Student: The target is uS5, a protein of the bacterial small ribosomal subunit. Its sequence is: MSRNDNRKNRGSRRERSDFDQKLLDLARVTRVVKGGRRFRFRATLVIGDRKGRVGVGVSKGSDVSDAIQKSFNDAKKHLINVKMKGSTISHEVLMKLGSAKILIKPAAKGRGIIAGGAVRAVMELAGIKDVVSKSFRTSNKLNVARATVEALKALKEPR

The starting design is a 63-residue helical minibinder: GREEYLRVLRRLRDVMGDNPEIRRAVEEEIRRVEGIDPEADRGFDREQIRFLPRLVEEQARSQ

Backbone model:
């Protein structure tokens, strides 16, 4: 007698299993809405498959798990497909988004990711292995991550 | 449940290396959950904590 339903507890691993995650920020917040519901945390998350798909999400939640799950769902809504050139990108992009201003540049194979933390997280989860970046203005992790995603969106087809 | 959530939270705290802001937030959540009476533990949705183990694994690889 073999009970397969006891061993199929993995049916809820749908899209989550396709993406790796990196937590960029987790901060305590205090917000009480009408009805008494309280959001205690805000999470900022990068997700990606390391094969060209990457996204950034942010959400508030009642606990840490809730905030992270909602941030994952938010990141999925903003996924992009990066036009990579092998392990790097095909051309440089200067991107401004809010107070963030970043430059990303191609790098030779083997140079690695030369980037600050938020940019590095986005590049790693996108699957980019060789890239140089410079950030000019801000240390706000969310804005820098979003600017990086926008810069990657602006890449033209490699040829 | 409560004990599963605490185990995952403690692992998350441990892999947050040089990120003191995240560690502090996770430590605060651990203290909150530890303060919940184990005998009255009825509110922890197993589905809600399912995503944390994958995050912990990824953070450990990046550190």
């Amino acid at each position: 007698m073999s009970r397969n339903d006891n061993r199929k507890n993995r049916g809820s691993r749908r899209e989550r299993s396709d993406f790796d995650q990196k937590l960029l920020d987790l901060a305590r917040v205090t917000r009480v809405v009408k009805g008494g519901r309280r959001f205690r945390f805000r999470a900022t998350l990068v997700i990606g498959d390391r094969k060209g798909r990457v996204g950034v999400g942010v959400s508030k939640g009642s606990d840490v798990s809730d905030a992270i799950q909602k941030s994952f769902n938010d990141a999925k809504k903003h996924l992009i497909n990066v036009k990579m050139k092998g392990s790097t990108i095909s051309h440089e992009v200067l991107m401004k988004l809010g107070s963030a201003k970043i430059l990303i540049k191609p790098a030779a194979k083997g140079r690695g990711i030369i980037a600050g933390g938020a940019v590095r997280a986005v590049m790693e989860l996108a699957g980019i292995k060789d890239v140089v970046s410079k950030s000019f203005r801000t240390s706000n992790k969310l804005n820098v991550a979003r600017a990086t995603v926008e810069a990657l969106k602006a890449l033209k087809e490699p040829r | 449940g409560r004990e599963e959530y605490l185990r995952v939270l403690r692992r998350l705290r441990d892999v947050m290396g040089d990120n003191p802001e995240i560690r502090r937030a996770v430590e605060e959540e651990i203290r909150r959950v530890e303060g919940i009476d184990p005998e009255a533990d009825r509110g922890f949705d197993r589905e809600q904590i399912r995503f944390l183990p994958r995050l912990v694994e990824e953070q450990a690889r990046s550190q």

Where does it sit?

Tutor: Against the target's strand from Asp20 to Arg28, nearby Phe41, and the helix beginning at Val64. Nothing here is measured; all structures and effects on binding are computed predictions. Each trial alters the parent sequence, meaning the best design so far.

Student: The first trial is I49S, where the backbone of binder Ile49 hydrogen-bonds to target Ser65. Is it deleterious?

Tutor: Yes, it is predicted to be. The binder shifts, with Ser49 against target Asp20 and bonded to the backbone of Gln21. These contacts don't explain the decline.

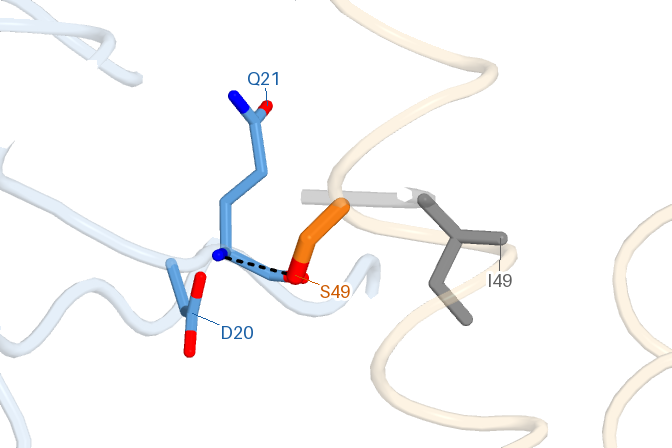
I49S near target Asp20 and Gln21, binders superposed, with the old side chain gray, the new one orange and target residues blue. Only one of the repeated predictions is pictured each time, with dashes for its possible hydrogen bonds; only those that persist from model to model count as bonds in the text.

Student: Binder Tyr5 bonds to the backbone of target Val64 and Ser65, while binder Glu29 touches Phe41, Asp63 and Val64. Is Y5M with E29M a gain, a loss or neutral?

Tutor: A large predicted loss, with no reliable placement on the target. Methionine probably cannot replace either side chain's hydrogen bonding, but the two effects aren't separable.

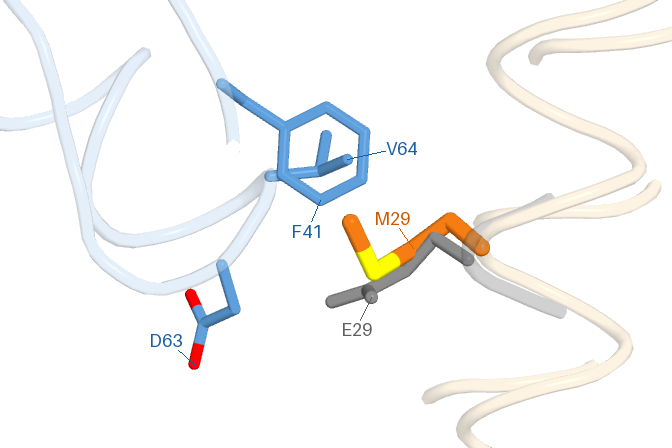
E29M overlaid beside target Phe41, Asp63 and Val64.

Student: Binder Glu21 lies near the like-charged target Asp25. Does E21K weaken the interaction?

Tutor: No, predicted binding is essentially unaffected, so the parent sequence stays. Lys21 forms a salt bridge with Asp25 but approaches target Arg42, and some contacts elsewhere disappear, so the changes may cancel.

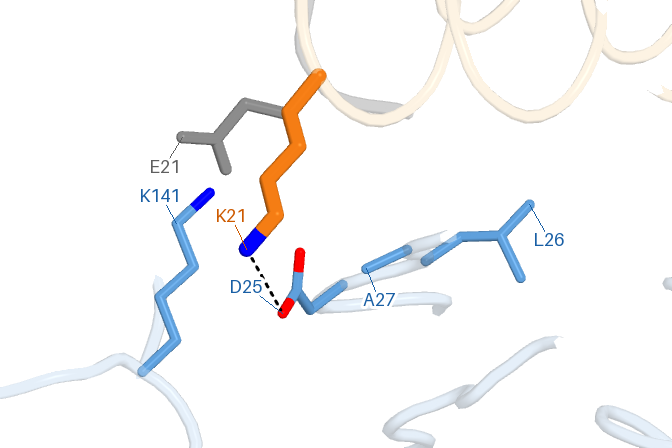
E21K with target Asp25, Leu26, Ala27 and Lys141.

Student: Binder Asn19 grazes target Leu24 and Lys141, and binder Arg54 engages target Asp20 and the backbone of Phe19. What's the verdict on N19W with R54T?

Tutor: Unfavourable, with much weaker predicted binding and no dependable bound structure. Threonine may be too short to reach arginine's partners, though the bulky tryptophan could also contribute.

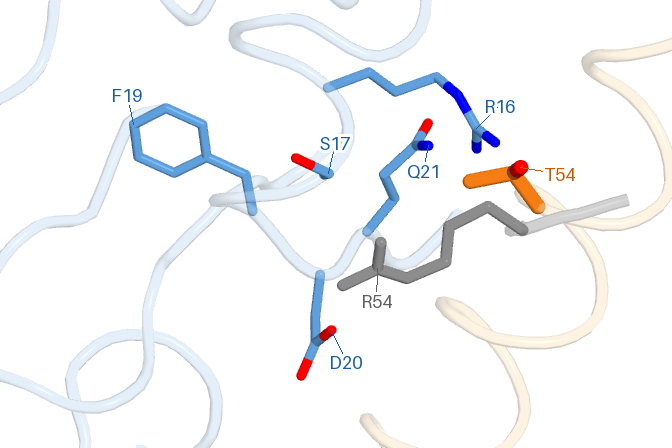
R54T overlaid beside target Arg16, Phe19 and Asp20.

Student: Binder Glu29 bonds to the backbone of target Val64, beside Phe41 and Asp63. Does E29D improve binding, or is it a liability?

Tutor: It improves predicted binding and enters the parent sequence. Asp29 keeps those contacts, while binder Arg32 gains a salt bridge to target Asp63. Binder Ala25 and Glu28 also reach target Ala27 and Phe41 respectively, although binder Ile22 leaves target Leu23. The shorter acid may let the second helix settle more snugly.

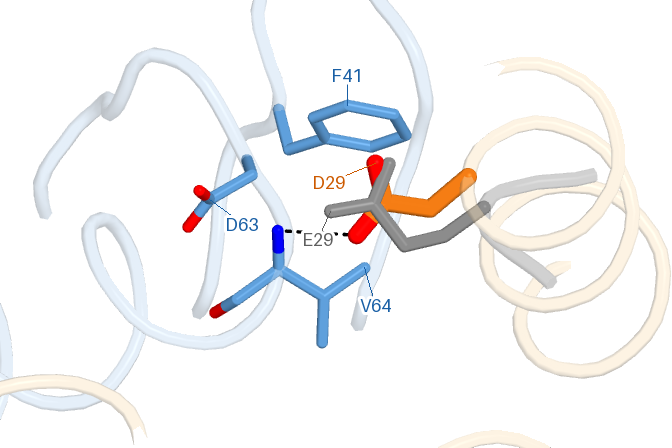
E29D with target Phe41, Asp63 and Val64.

Student: D29Y replaces that aspartate next to target Val64. Is this a better binder than the parent sequence?

Tutor: No, it is predicted to be far poorer, and finds no convincing position. The ring probably crowds a spot suited to a small hydrogen-bond acceptor.

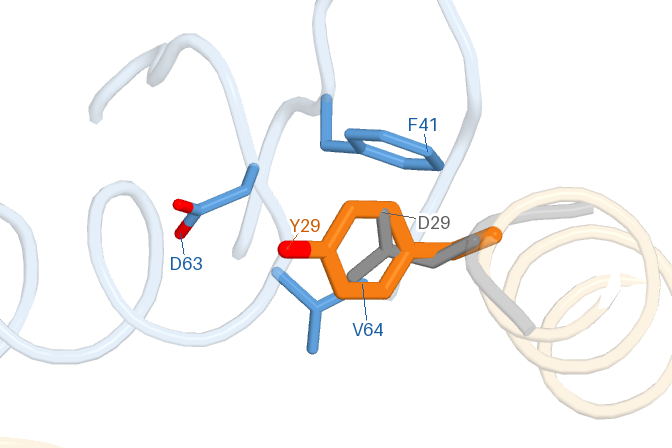
D29Y with target Phe41, Asp63 and Val64.

Student: Binder Arg54 now bonds to the backbone of target Arg16 and Phe19. Is R54Y deleterious?

Tutor: Yes, severely so in the prediction. Tyr54 makes no consistent target contact, presumably because a rigid ring cannot imitate arginine's flexible reach toward backbone carbonyls.

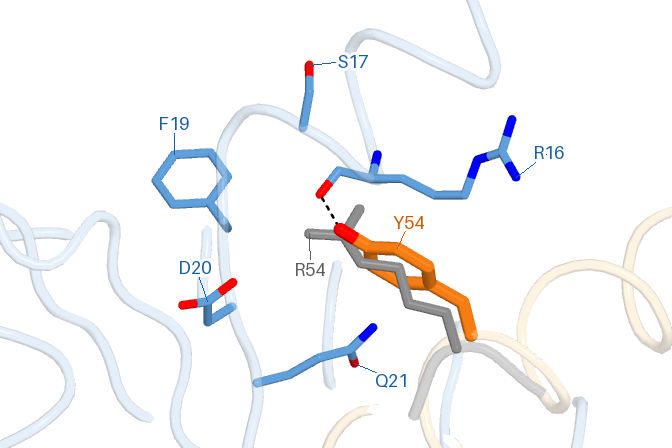
R54Y with target Arg16, Phe19 and Asp20.

Student: Binder Tyr5 rests on target Asp63 and Ser65 and bonds to the backbone there. Is Y5S a gain, a loss or neutral?

Tutor: A large computed loss, leaving the binder's placement uncertain. Serine keeps a hydroxyl, but likely cannot deliver it far enough or replace the ring's packing.

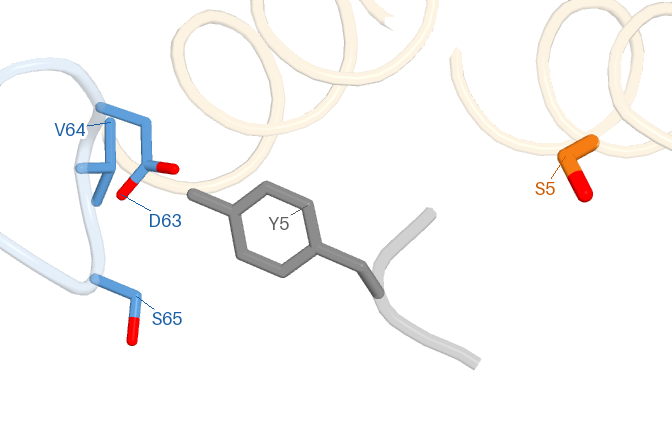
Y5S overlaid beside target Asp63, Val64 and Ser65.

Student: Y5R with R54Y changes the binder residues that bond to the target backbone around Val64 and Phe19. Does this weaken the interaction?

Tutor: Yes, the modelled interaction weakens greatly, and no clear arrangement emerges. R54Y is already damaging alone, so this says little about Arg5.

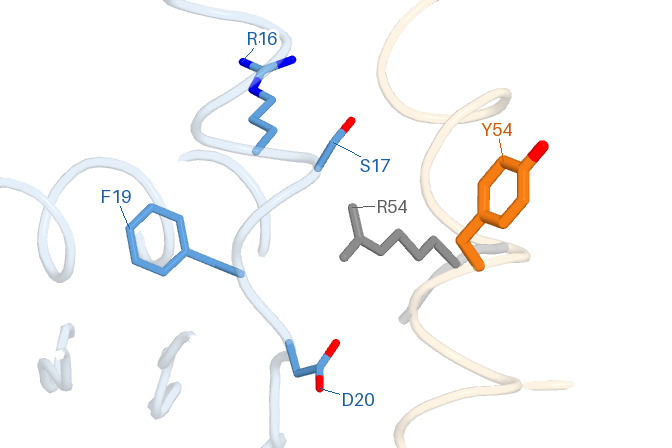
R54Y overlaid beside target Arg16, Ser17, Phe19 and Asp20.

Student: Binder Leu55 lies against target Gln21 and Ile68. What's the verdict on L55S?

Tutor: Unfavourable, with far weaker binding expected and no trustworthy complex. A small polar side chain probably leaves the greasy surface of Ile68 uncovered.

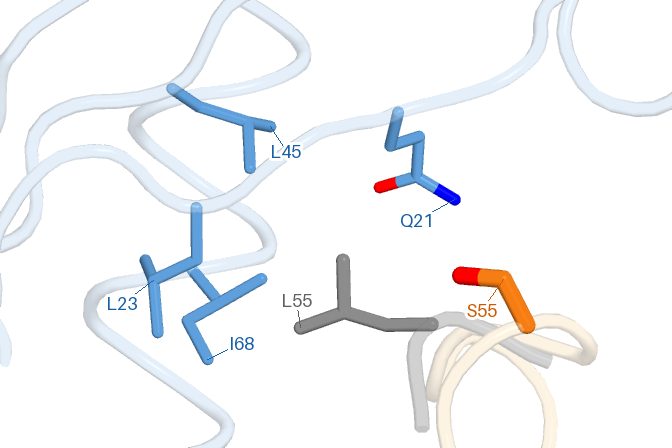
L55S overlaid beside target Gln21, Leu23, Leu45 and Ile68.

Student: Binder Ala25 touches target Leu26, Ala27 and Phe41; binder Phe51 touches Arg16, Gln21, Ile68 and Gln69. Is A25E with F51I an improvement or a liability?

Tutor: A major predicted liability, with no settled docking. Glutamate may bury a charge in a tight nonpolar spot, and isoleucine gives up a broad aromatic face. Either could be responsible.

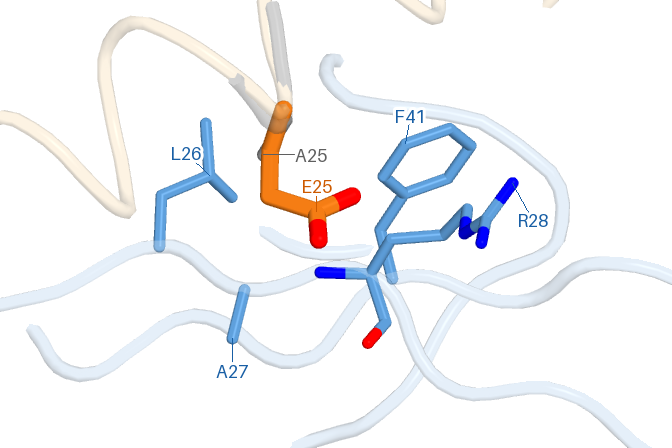
A25E overlaid beside target Leu26, Ala27, Arg28 and Phe41.

Student: Binder Gln59 bonds to the backbone of target Gln21 and Leu23 and leans on Lys22. Is the Q59F version the better binder?

Tutor: No, it is predicted to be poorer. The binder repositions, with Phe59 against target Leu23, Leu24 and Asp25. That packing apparently doesn't repay the loss of the amide's hydrogen bonds to the strand.

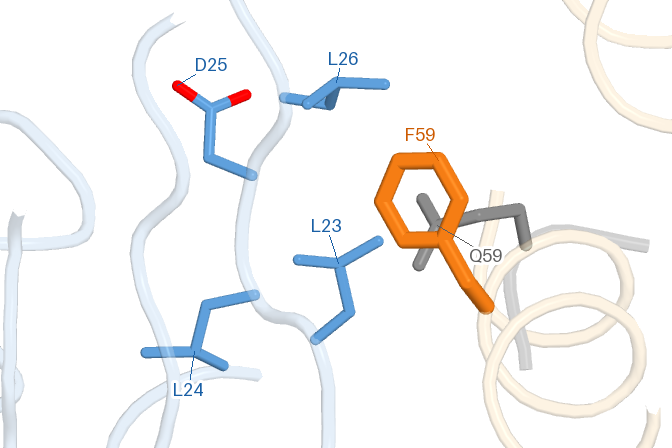
Q59F near target Leu23, Leu24 and Asp25, binders superposed.

Student: Binder Val26 only brushes target Leu26, and binder Arg32 pairs with target Asp63. Is V26E with R32H deleterious?

Tutor: Yes, strongly, by prediction. The binder sits differently, Glu26 pairing with target Lys134 and touching Phe136, while His32 has no stable partner. The new charge or the lost salt bridge could drive the move.

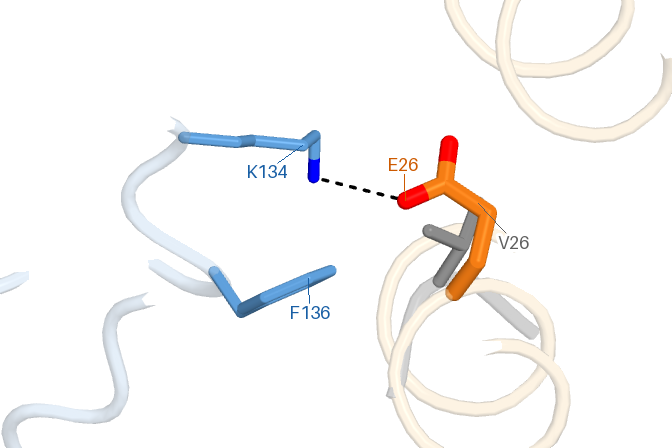
V26E near target Lys134 and Phe136, binders superposed.

Student: Binder Asp29 sits close to another acid, target Asp63. Is D29K a gain, a loss or neutral?

Tutor: A large predicted loss, without a well-defined complex. Accepting a backbone hydrogen bond at the start of the target's helix, which lysine's side chain cannot do, seems to matter more than complementing Asp63.

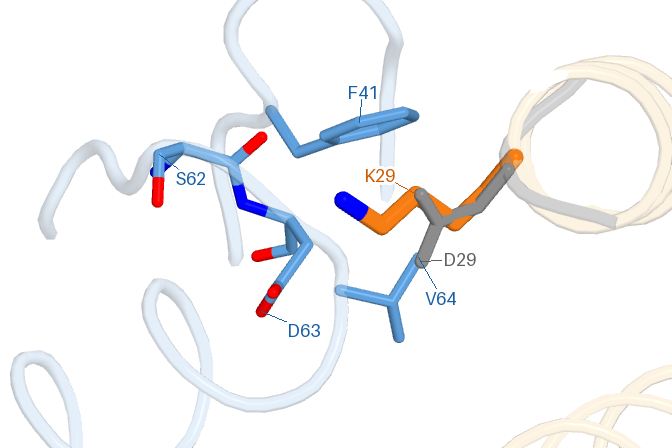
D29K overlaid beside target Phe41, Asp63 and Val64.

Student: Does L55F, replacing the binder leucine against target Gln21 and Ile68, weaken the interaction?

Tutor: No, the modelled interaction tightens, and Phe55 joins the parent sequence. It keeps both partners and adds target Leu23 and Leu45. The ring likely fills a hydrophobic hollow that leucine covers partly and serine would leave open.

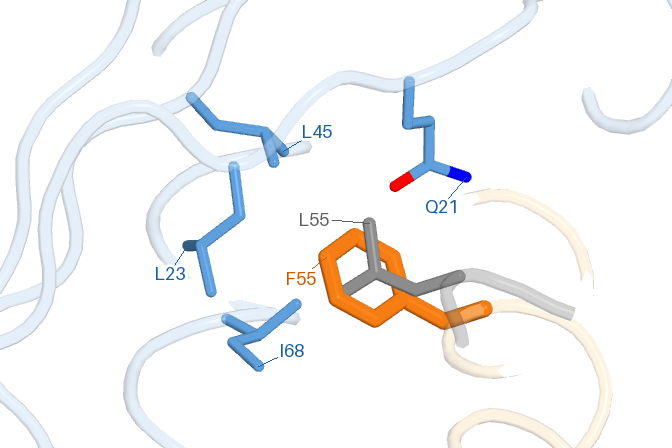
L55F with target Gln21, Leu23, Leu45 and Ile68.

Student: Binder Glu58 is near the similarly charged target Asp20. What's the verdict on E58R?

Tutor: Unfavourable, with weaker predicted binding. Arg58 does form a salt bridge with Asp20, so the contacts leave this result unexplained.

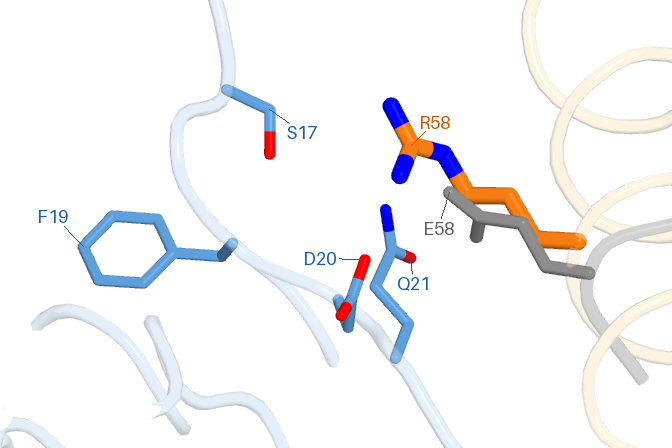
E58R with target Phe19, Asp20 and Gln21.

Student: D29E restores glutamate where binder Asp29 meets target Phe41, Asp63 and Val64. Does it help, or is it a liability?

Tutor: It's a predicted liability. Glu29 has the same partners, but binder Glu28 loses target Phe41 and binder Arg32 loses target Asp63. This again suggests that the acid's length governs how its neighbours fit.

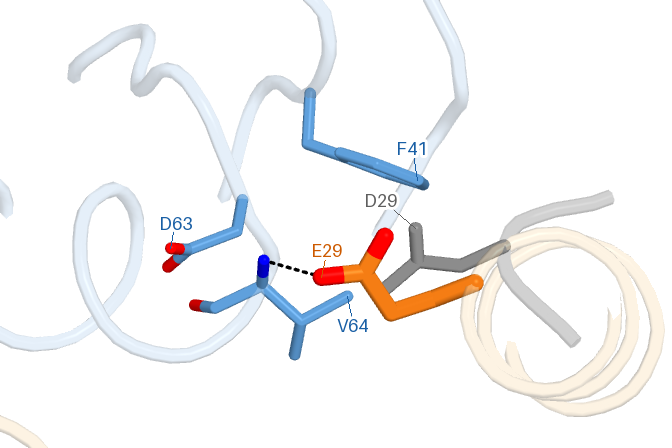
D29E with target Phe41, Asp63 and Val64.

Student: Binder Leu9 touches target Val64, and binder Phe55 nestles among Gln21, Leu23, Leu45 and Ile68. Does L9V with F55N make a better binder?

Tutor: No, a far poorer one is predicted, with no credible placement. Polar asparagine probably suits that hollow badly, echoing serine, though shortening Leu9 may hurt too.

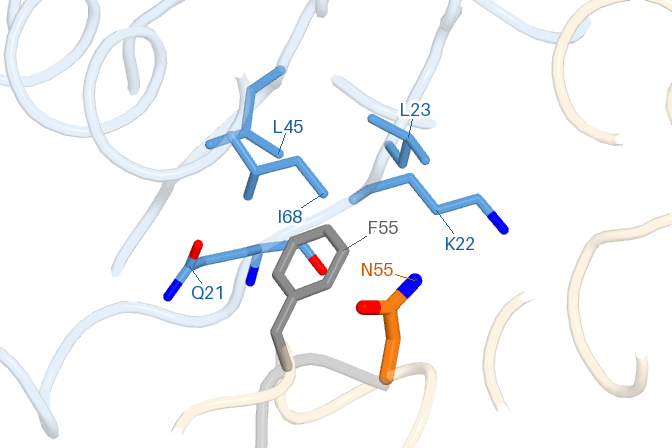
F55N overlaid beside target Gln21, Leu23, Leu45 and Ile68.

Student: Binder Gln48 bonds through its backbone to target Ser65, and binder Glu58 still faces target Asp20. Is Q48K with E58M deleterious?

Tutor: No, it is predicted to be advantageous, and both replacements are kept. Lys48 retains the backbone bond, while Met58 lies against target Asp20 and Gln21. Exchanging repulsion for packing may help, but neither replacement is tested alone.

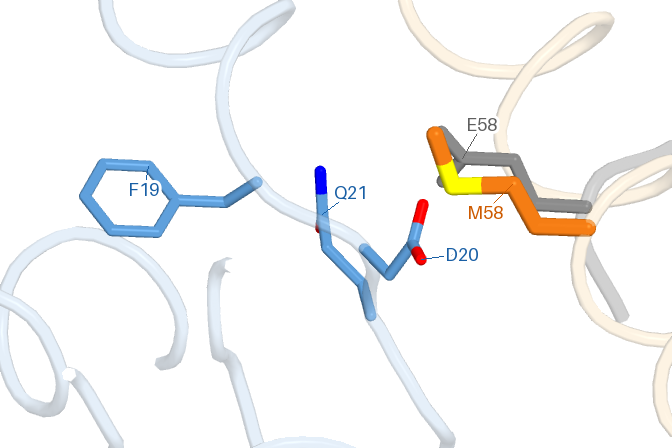
E58M with target Phe19, Asp20 and Gln21.

Student: Which design is best overall?

Tutor: The one carrying E29D, Q48K, L55F and E58M, predicted to bind far better than the start and with a confidently modelled interface: GREEYLRVLRRLRDVMGDNPEIRRAVEEDIRRVEGIDPEADRGFDREKIRFLPRFVEMQARSQ

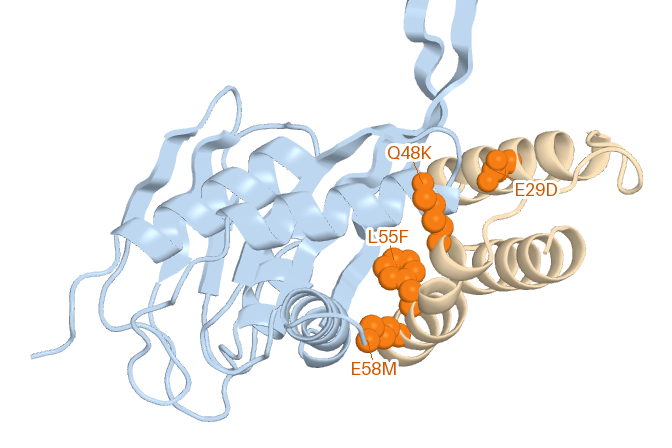
The final complex, with the target pale blue, the binder pale orange and side chains that differ from the start as orange spheres.

Student: What does this target want from a binder?

Tutor: The predictions favour a short acid at binder position 29 and tyrosine at 5, both bonding to the backbone where the target's helix begins at Val64. They favour a large hydrophobic ring at 55, against target Leu23, Leu45 and Ile68, and glutamine at 59 to bond to the strand. Arginine is preferred to tyrosine at 54, although it isn't among the final contacts.

Binder Leu9, Ala25, Arg32 and Phe51 also line the interface, and Lys48 with Met58 is favoured, but the evidence for all of these comes from paired replacements. Avoid bulk or positive charge at 29, small polar residues at 5 and 55, and trading backbone hydrogen bonds for aromatic packing. Don't count on a new salt bridge alone, since those from positions 21 and 58 bring no predicted gain.